Interviewer: The target is a CBS domain-containing protein from Poribacteria bacterium.

Target sequence: MDARAMYSPISSLSFHKPITVETGASVPDVILCMQEGDPNHERGTGCILVVKEKQLIGIVTERDLMQKVIGKNLDANDVIVNTIMTESPDSLMIDDPIAFALNIMHFDRCRHVPLVDENQVPVGIVSSRDIVAYSAEFLKMDNNQIDGER

Starting nanobody, numbered sequentially: QVQLVESGGGVVQTGDSLMLSCTVSGHIFNYNAIGWFRQTPRKQREFVAAILVILDFTIYGNSVKGRFTVSRDNAKNMVYLRMNSLKPEDTAVYFCAVGRPPALRRGNVDGIDYWGQGTQVTVSS

Structure prediction before any mutation:
Amino acid sequence: MDARAMYSPISSLSFHKPITVETGASVPDVILCMQEGDPNHERGTGCILVVKEKQLIGIVTERDLMQKVIGKNLDANDVIVNTIMTESPDSLMIDDPIAFALNIMHFDRCRHVPLVDENQVPVGIVSSRDIVAYSAEFLKMDNNQIDGER
Amino acid sequence: QVQLVESGGGVVQTGDSLMLSCTVSGHIFNYNAIGWFRQTPRKQREFVAAILVILDFTIYGNSVKGRFTVSRDNAKNMVYLRMNSLKPEDTAVYFCAVGRPPALRRGNVDGIDYWGQGTQVTVSS
């Protein structure tokens, strides 16, 4: 992986708008959001942010559903997101270096990092796939500049 | 249990170089990031530099960028701060710190997980 790309700000990535649910949302509602996404994304996601009064309070993943609902033989209809989410997840701002997202993904063993503003309001989500795509585009642009000069 | 021990402080003259060392307990050496803060009397601690485990990625405060270099020695569980072109304004107690990179970068002292006891650096005119 090109170390120069890691110094770029997260704002250089094509990160996605967050898909969120409110505190107290039911697990069936979370599953629906994961399957359908929101109208602007038109795709499902494996990661939903949980908000309270617009502020990020949690993150819930497909792995959380498998481990904390299905693996515990709970009735999903009786479970709210707050009991299975990761509370107060590590988050970044869009001016943070990309390396910070890789650091969180490595130590927290996660594929998604929430992006927030100064008031802890979600503004996006960055995935390991987004970083890989950027690193590939970064290398392609670098090679084109070298080739263009010949 | 958790120990961060700074060394290498002292009295030097303007323009001199000095290297500080921080010995880190082995179980937290690869935690997240290790860095340096400094504090003068009556001021809050100021971020100086840090190095992340990921790719040995380094970050520097604006006042020291280009003059200071942070590095690590994994075999010895040590982090170094080489300070070149020292100025009287660099006079401070220098603290080793371990924390998450956003807290280090933003100088959020309340977000730092572990602190050393500090070492005095004095730069004479």

Designer: Every structure and binding change here is a computed prediction, unconfirmed by measurement.

Interviewer: The first step is P101L and R105H in the nanobody's CDR3. Both old residues touch target F100, and R105 also engages D95, D96 and P97.

Designer: This is expected to be a weaker binder than the start. Both replacements keep only F100, and neighbouring P102 loses its contacts. Shorter, mostly neutral histidine probably cannot replace arginine's salt bridge to D96.

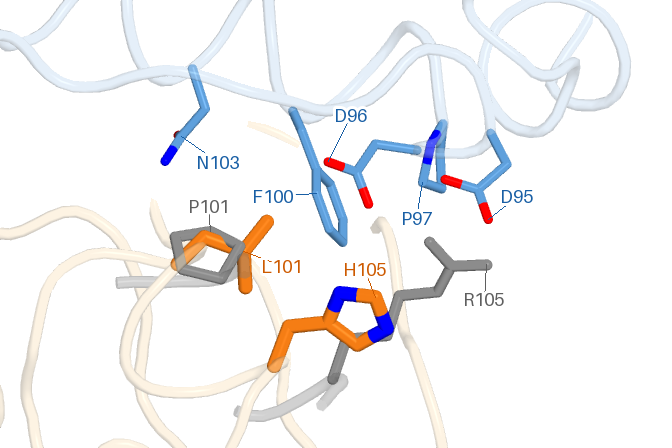
R105H and P101L near target D95, D96 and F100, with old side chains gray, new ones orange and target residues blue. Throughout, dashed lines are the polar contacts of just the one model drawn; the discussion ignores those that don't recur across predictions.

Interviewer: Next come N32R and R100K. In CDR1, N32 meets target N103 and F107; in CDR3, R100 pairs with target D90.

Designer: We expect a much stronger binder, and it becomes the running best. R32 adds salt bridges to target D90 and D108, while K100 preserves the D90 pairing. Charge complementarity plausibly helps, though neither mutation appears alone.

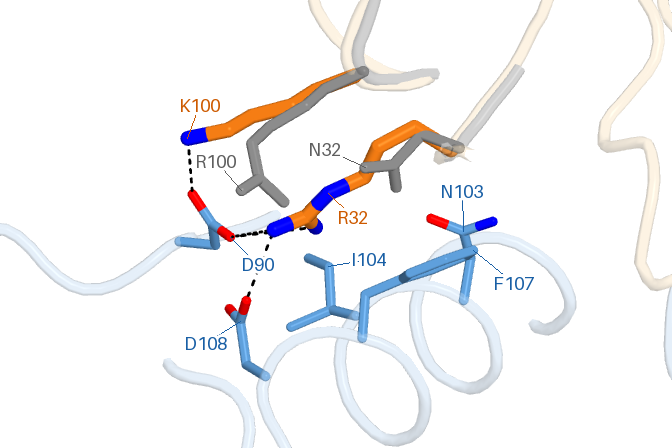
N32R and R100K beside target D90, N103, F107 and D108.

Interviewer: What about L55D, F57R and R106H? CDR2's L55 and F57 cover the patch around target M6 and A99, while CDR3's R106 touches M93 and pairs with D95 and D96.

Designer: A much weaker binder is expected, with no reliable placement on the target. Losing both aromatic packing and a dependable positive charge may explain it.

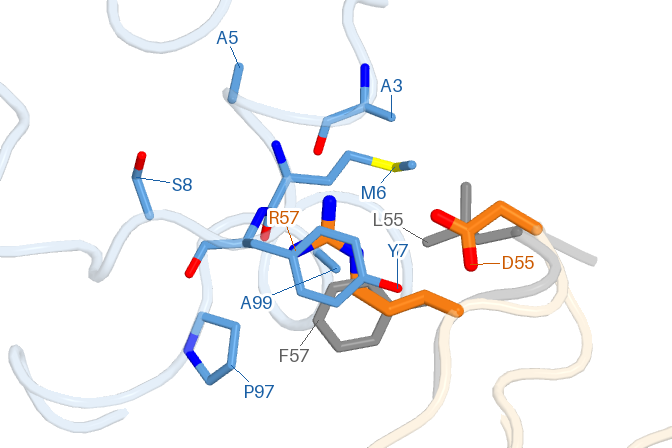
F57R and L55D laid onto the earlier design's pose, near target M6, Y7 and A99.

Interviewer: And Y31R with I59K? Y31 grazes target F107, and I59 rests on target F100.

Designer: That is expected to be a far weaker binder. R31 packs against F107, but K59 hardly reaches F100, and several CDR3 contacts disappear despite new hydrogen bonds to target Y7. Charged lysine probably suits the aromatic surface poorly.

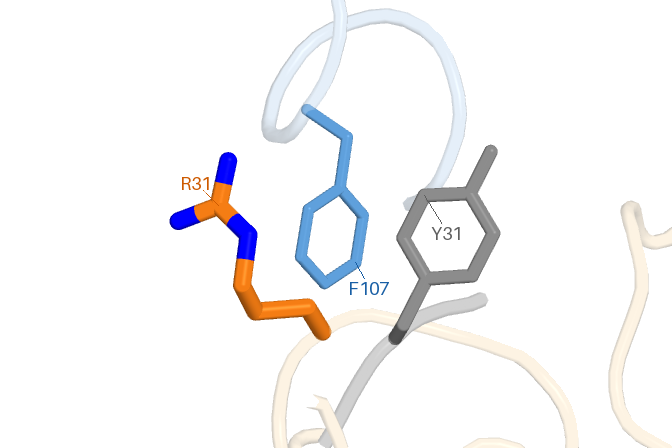
Y31R beside target F107.

Interviewer: Now N30W, R32W and I54T. All three old residues touch target F107, N30 only faintly, and R32 also bridges D90 and D108.

Designer: Predicted binding is about unchanged, so the running best stays. W32 lies against target N103, I104, F107 and D108, while W30 and T54 make only glancing contact. Broad packing may compensate for the lost salt bridges.

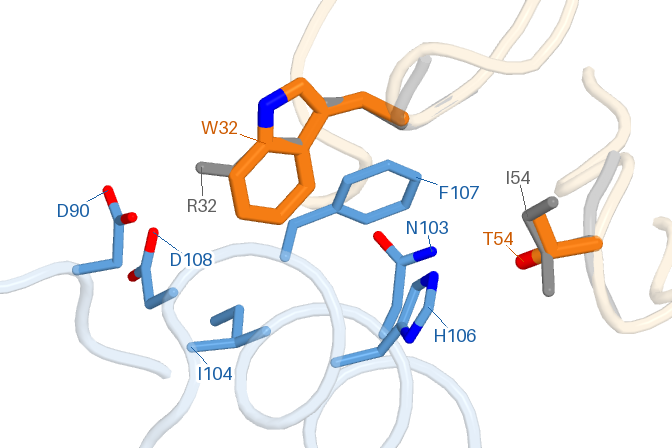
R32W and I54T near target N103, I104, F107 and D108.

Interviewer: How do L55Y and R106Q fare? L55 touches target M6 and A99; R106 holds M93, D95 and D96.

Designer: They give what is expected to be a much weaker binder. Y55 retains only M6, and Q106 makes no lasting contact. Neutral glutamine cannot form salt bridges, a likely cost beside these aspartates.

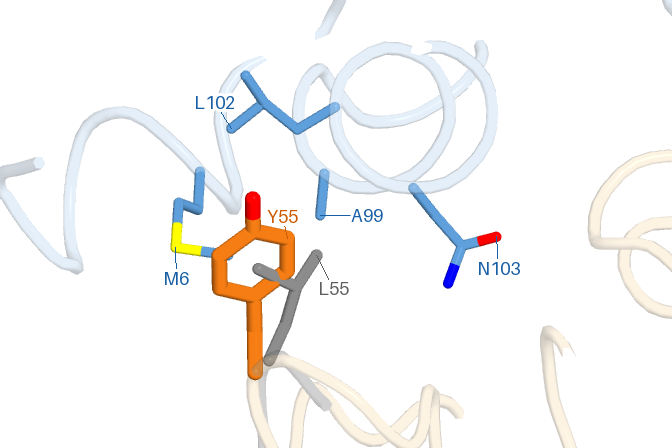
L55Y near target M6 and A99.

Interviewer: Then Y31I, L55D and G111A. Y31 skims target F107, L55 touches M6 and A99, and CDR3's G111 has no stable contact.

Designer: This one is expected to be a stronger binder, and all three carry forward in the running best. I31 still skims F107, D55 keeps only M6, and A111 makes no lasting contact, so the contacts don't explain the gain. It does suggest that L55D alone was not the trouble earlier.

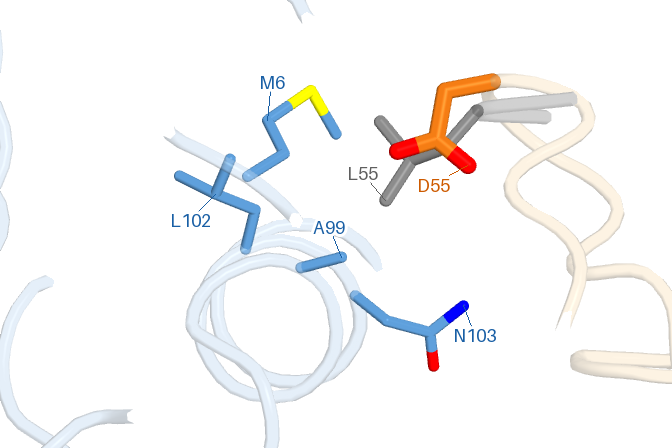
L55D near target M6 and A99.

Interviewer: What happens with P101I and R106M? P101 sits against target F100 and N103, and R106 against M93, D95 and D96.

Designer: Expect a much weaker binder. I101 keeps proline's partners, but M106 loses hold, and the nanobody's K100 parts from target D90. Lost charge pairing and a less constrained loop could both contribute.

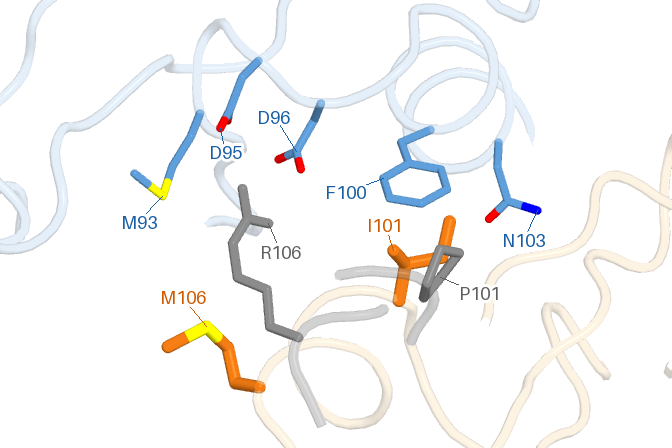
P101I and R106M near target M93, D95, D96 and F100.

Interviewer: Take I31Y and P101M. I31 brushes target F107, while P101 meets F100 and N103.

Designer: The variant is expected to be a far weaker binder and has no trustworthy docked structure. Tyrosine at 31 was compatible with earlier designs, so I suspect the loss of proline, whose ring may shape CDR3.

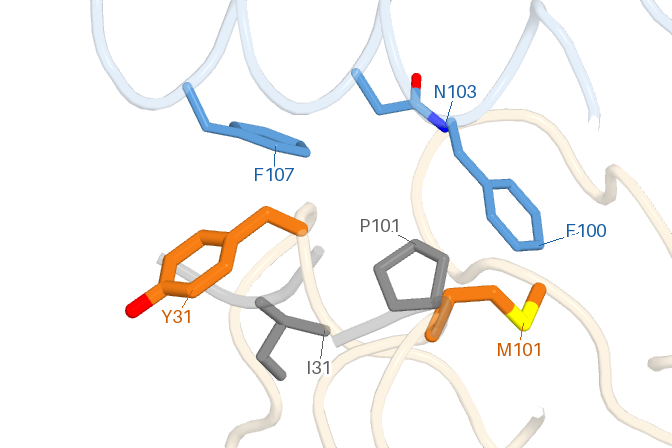
P101M and I31Y near target F100, N103 and F107.

Interviewer: Next are L52F, F57L and I59K in CDR2. L52 touches target A99, F100 and N103; F57 covers M6, Y7, P97 and A99; I59 meets F100.

Designer: Here we expect a much weaker binder, whose position is uncertain. Crowding at 52, reduced coverage at 57 or charge at 59 might each disturb this largely nonpolar patch.

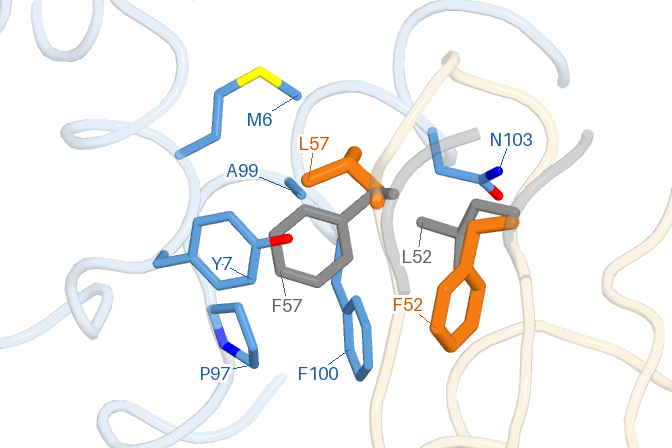
F57L and L52F laid onto the earlier design's pose, near target M6, Y7, A99 and F100.

Interviewer: And I31R, L52F and F57M? I31 grazes target F107, while L52 and F57 flank A99.

Designer: A far weaker binder is expected, again without a dependable pose. Methionine is hydrophobic but lacks a flat ring, and phenylalanine may be too bulky at 52. Their effects cannot be separated from I31R.

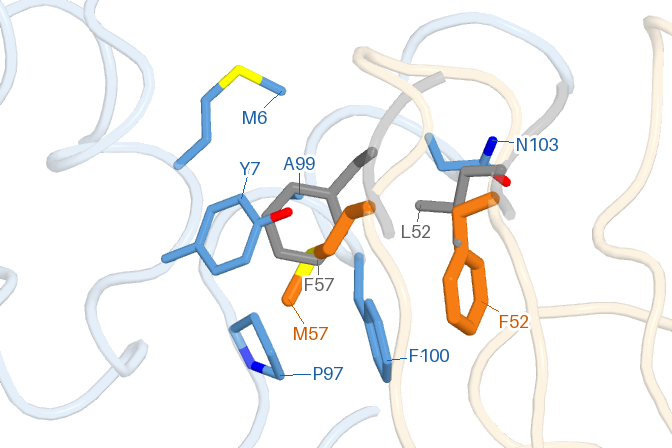
F57M and L52F near target M6, Y7, A99 and F100.

Interviewer: Consider I31L, R32D and R106G. I31 skims target F107, R32 bridges D90 and D108, and R106 bridges D95 and D96.

Designer: This is expected to be a much weaker binder, and its placement is unresolved. Aspartate at 32 would probably repel the target's acids, while glycine removes the side chain at 106.

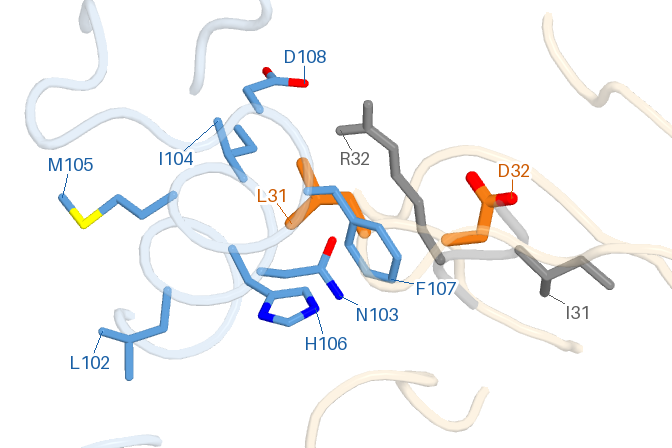
R32D and I31L laid onto the earlier design's pose, near target N103, F107 and D108.

Interviewer: What of F57V, P101N and R105H? F57 spans target M6, Y7, P97 and A99; P101 touches F100 and N103; R105 engages D95, D96, P97 and F100.

Designer: Together they make for a far weaker predicted binder. V57 misses P97, N101 only grazes D90, and H105 has a hydrogen bond to D96 in place of the salt bridge. The nanobody's K100 also loses D90, suggesting that CDR3 shifts.

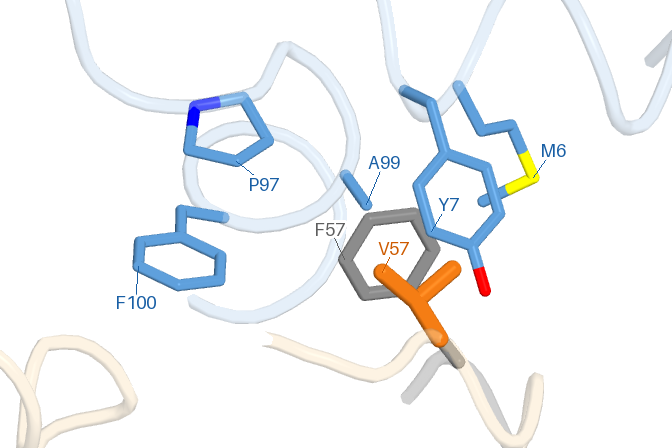
F57V near target M6, Y7, P97 and A99.

Interviewer: Now F57Y and P102N. F57 covers that same patch, and CDR3's P102 rests on target L92 and F100.

Designer: The expectation is a weaker binder. Yet the old contacts persist, Y57 adds target F100, and N102 hydrogen-bonds to the backbone of S91. Contacts don't account for this; burying polar groups or losing proline's rigidity might.

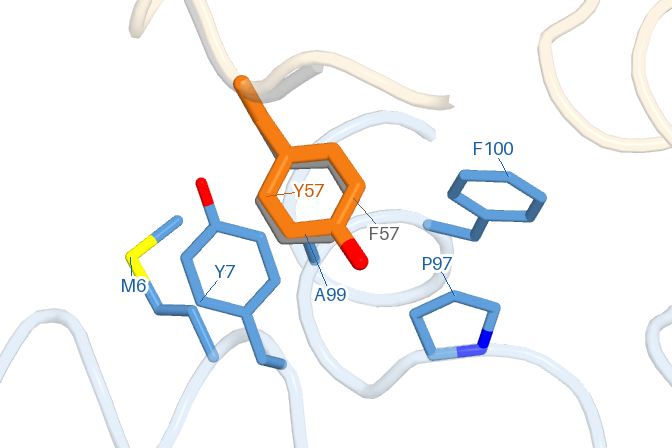
F57Y near target M6, Y7, P97, A99 and F100.

Interviewer: And I54L, I59L and P102L? I54 touches target H106 and F107, I59 meets F100, and P102 meets L92 and F100.

Designer: It is expected to be a weaker binder. L54 loses F107, and although L59 and L102 keep their partners, the nanobody's R105 and R106 shed contacts. Shape seems to matter beyond hydrophobicity.

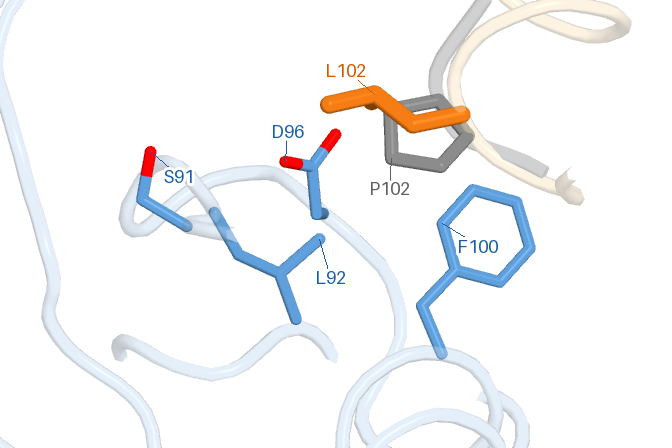
P102L near target L92 and F100.

Interviewer: Which design is best overall?

Designer: The one carrying Y31I, N32R, L55D, R100K and G111A. It is expected to be a much stronger binder than the start, with a confidently modelled interface.

Final sequence: QVQLVESGGGVVQTGDSLMLSCTVSGHIFNIRAIGWFRQTPRKQREFVAAILVIDDFTIYGNSVKGRFTVSRDNAKNMVYLRMNSLKPEDTAVYFCAVGKPPALRRGNVDAIDYWGQGTQVTVSS

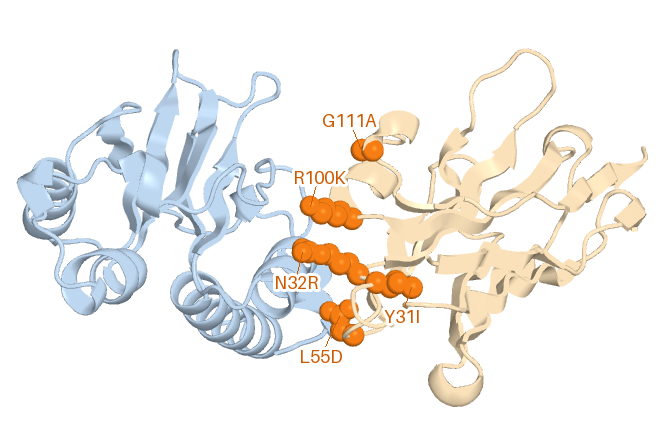
The final complex, with the target pale blue, the nanobody pale orange and side chains differing from the start as orange spheres.

Interviewer: What does this target want from a binder?

Designer: The predictions favor positive charges facing its aspartates: the nanobody's R105 and R106 at D95 and D96, K100 at D90, and R32 at D90 and D108, though tryptophan appears tolerable at 32. They also favor nonpolar packing, with the nanobody's F57 over target M6, Y7, P97 and A99, I54 against H106 and F107, and L52, I59, P101 and P102 around target F100.

They argue against replacing those prolines, neutralizing 105 or 106, putting an acid at 32, enlarging 52, changing F57 or putting lysine at 59. Because the mutations come in groups, each individual preference remains an inference.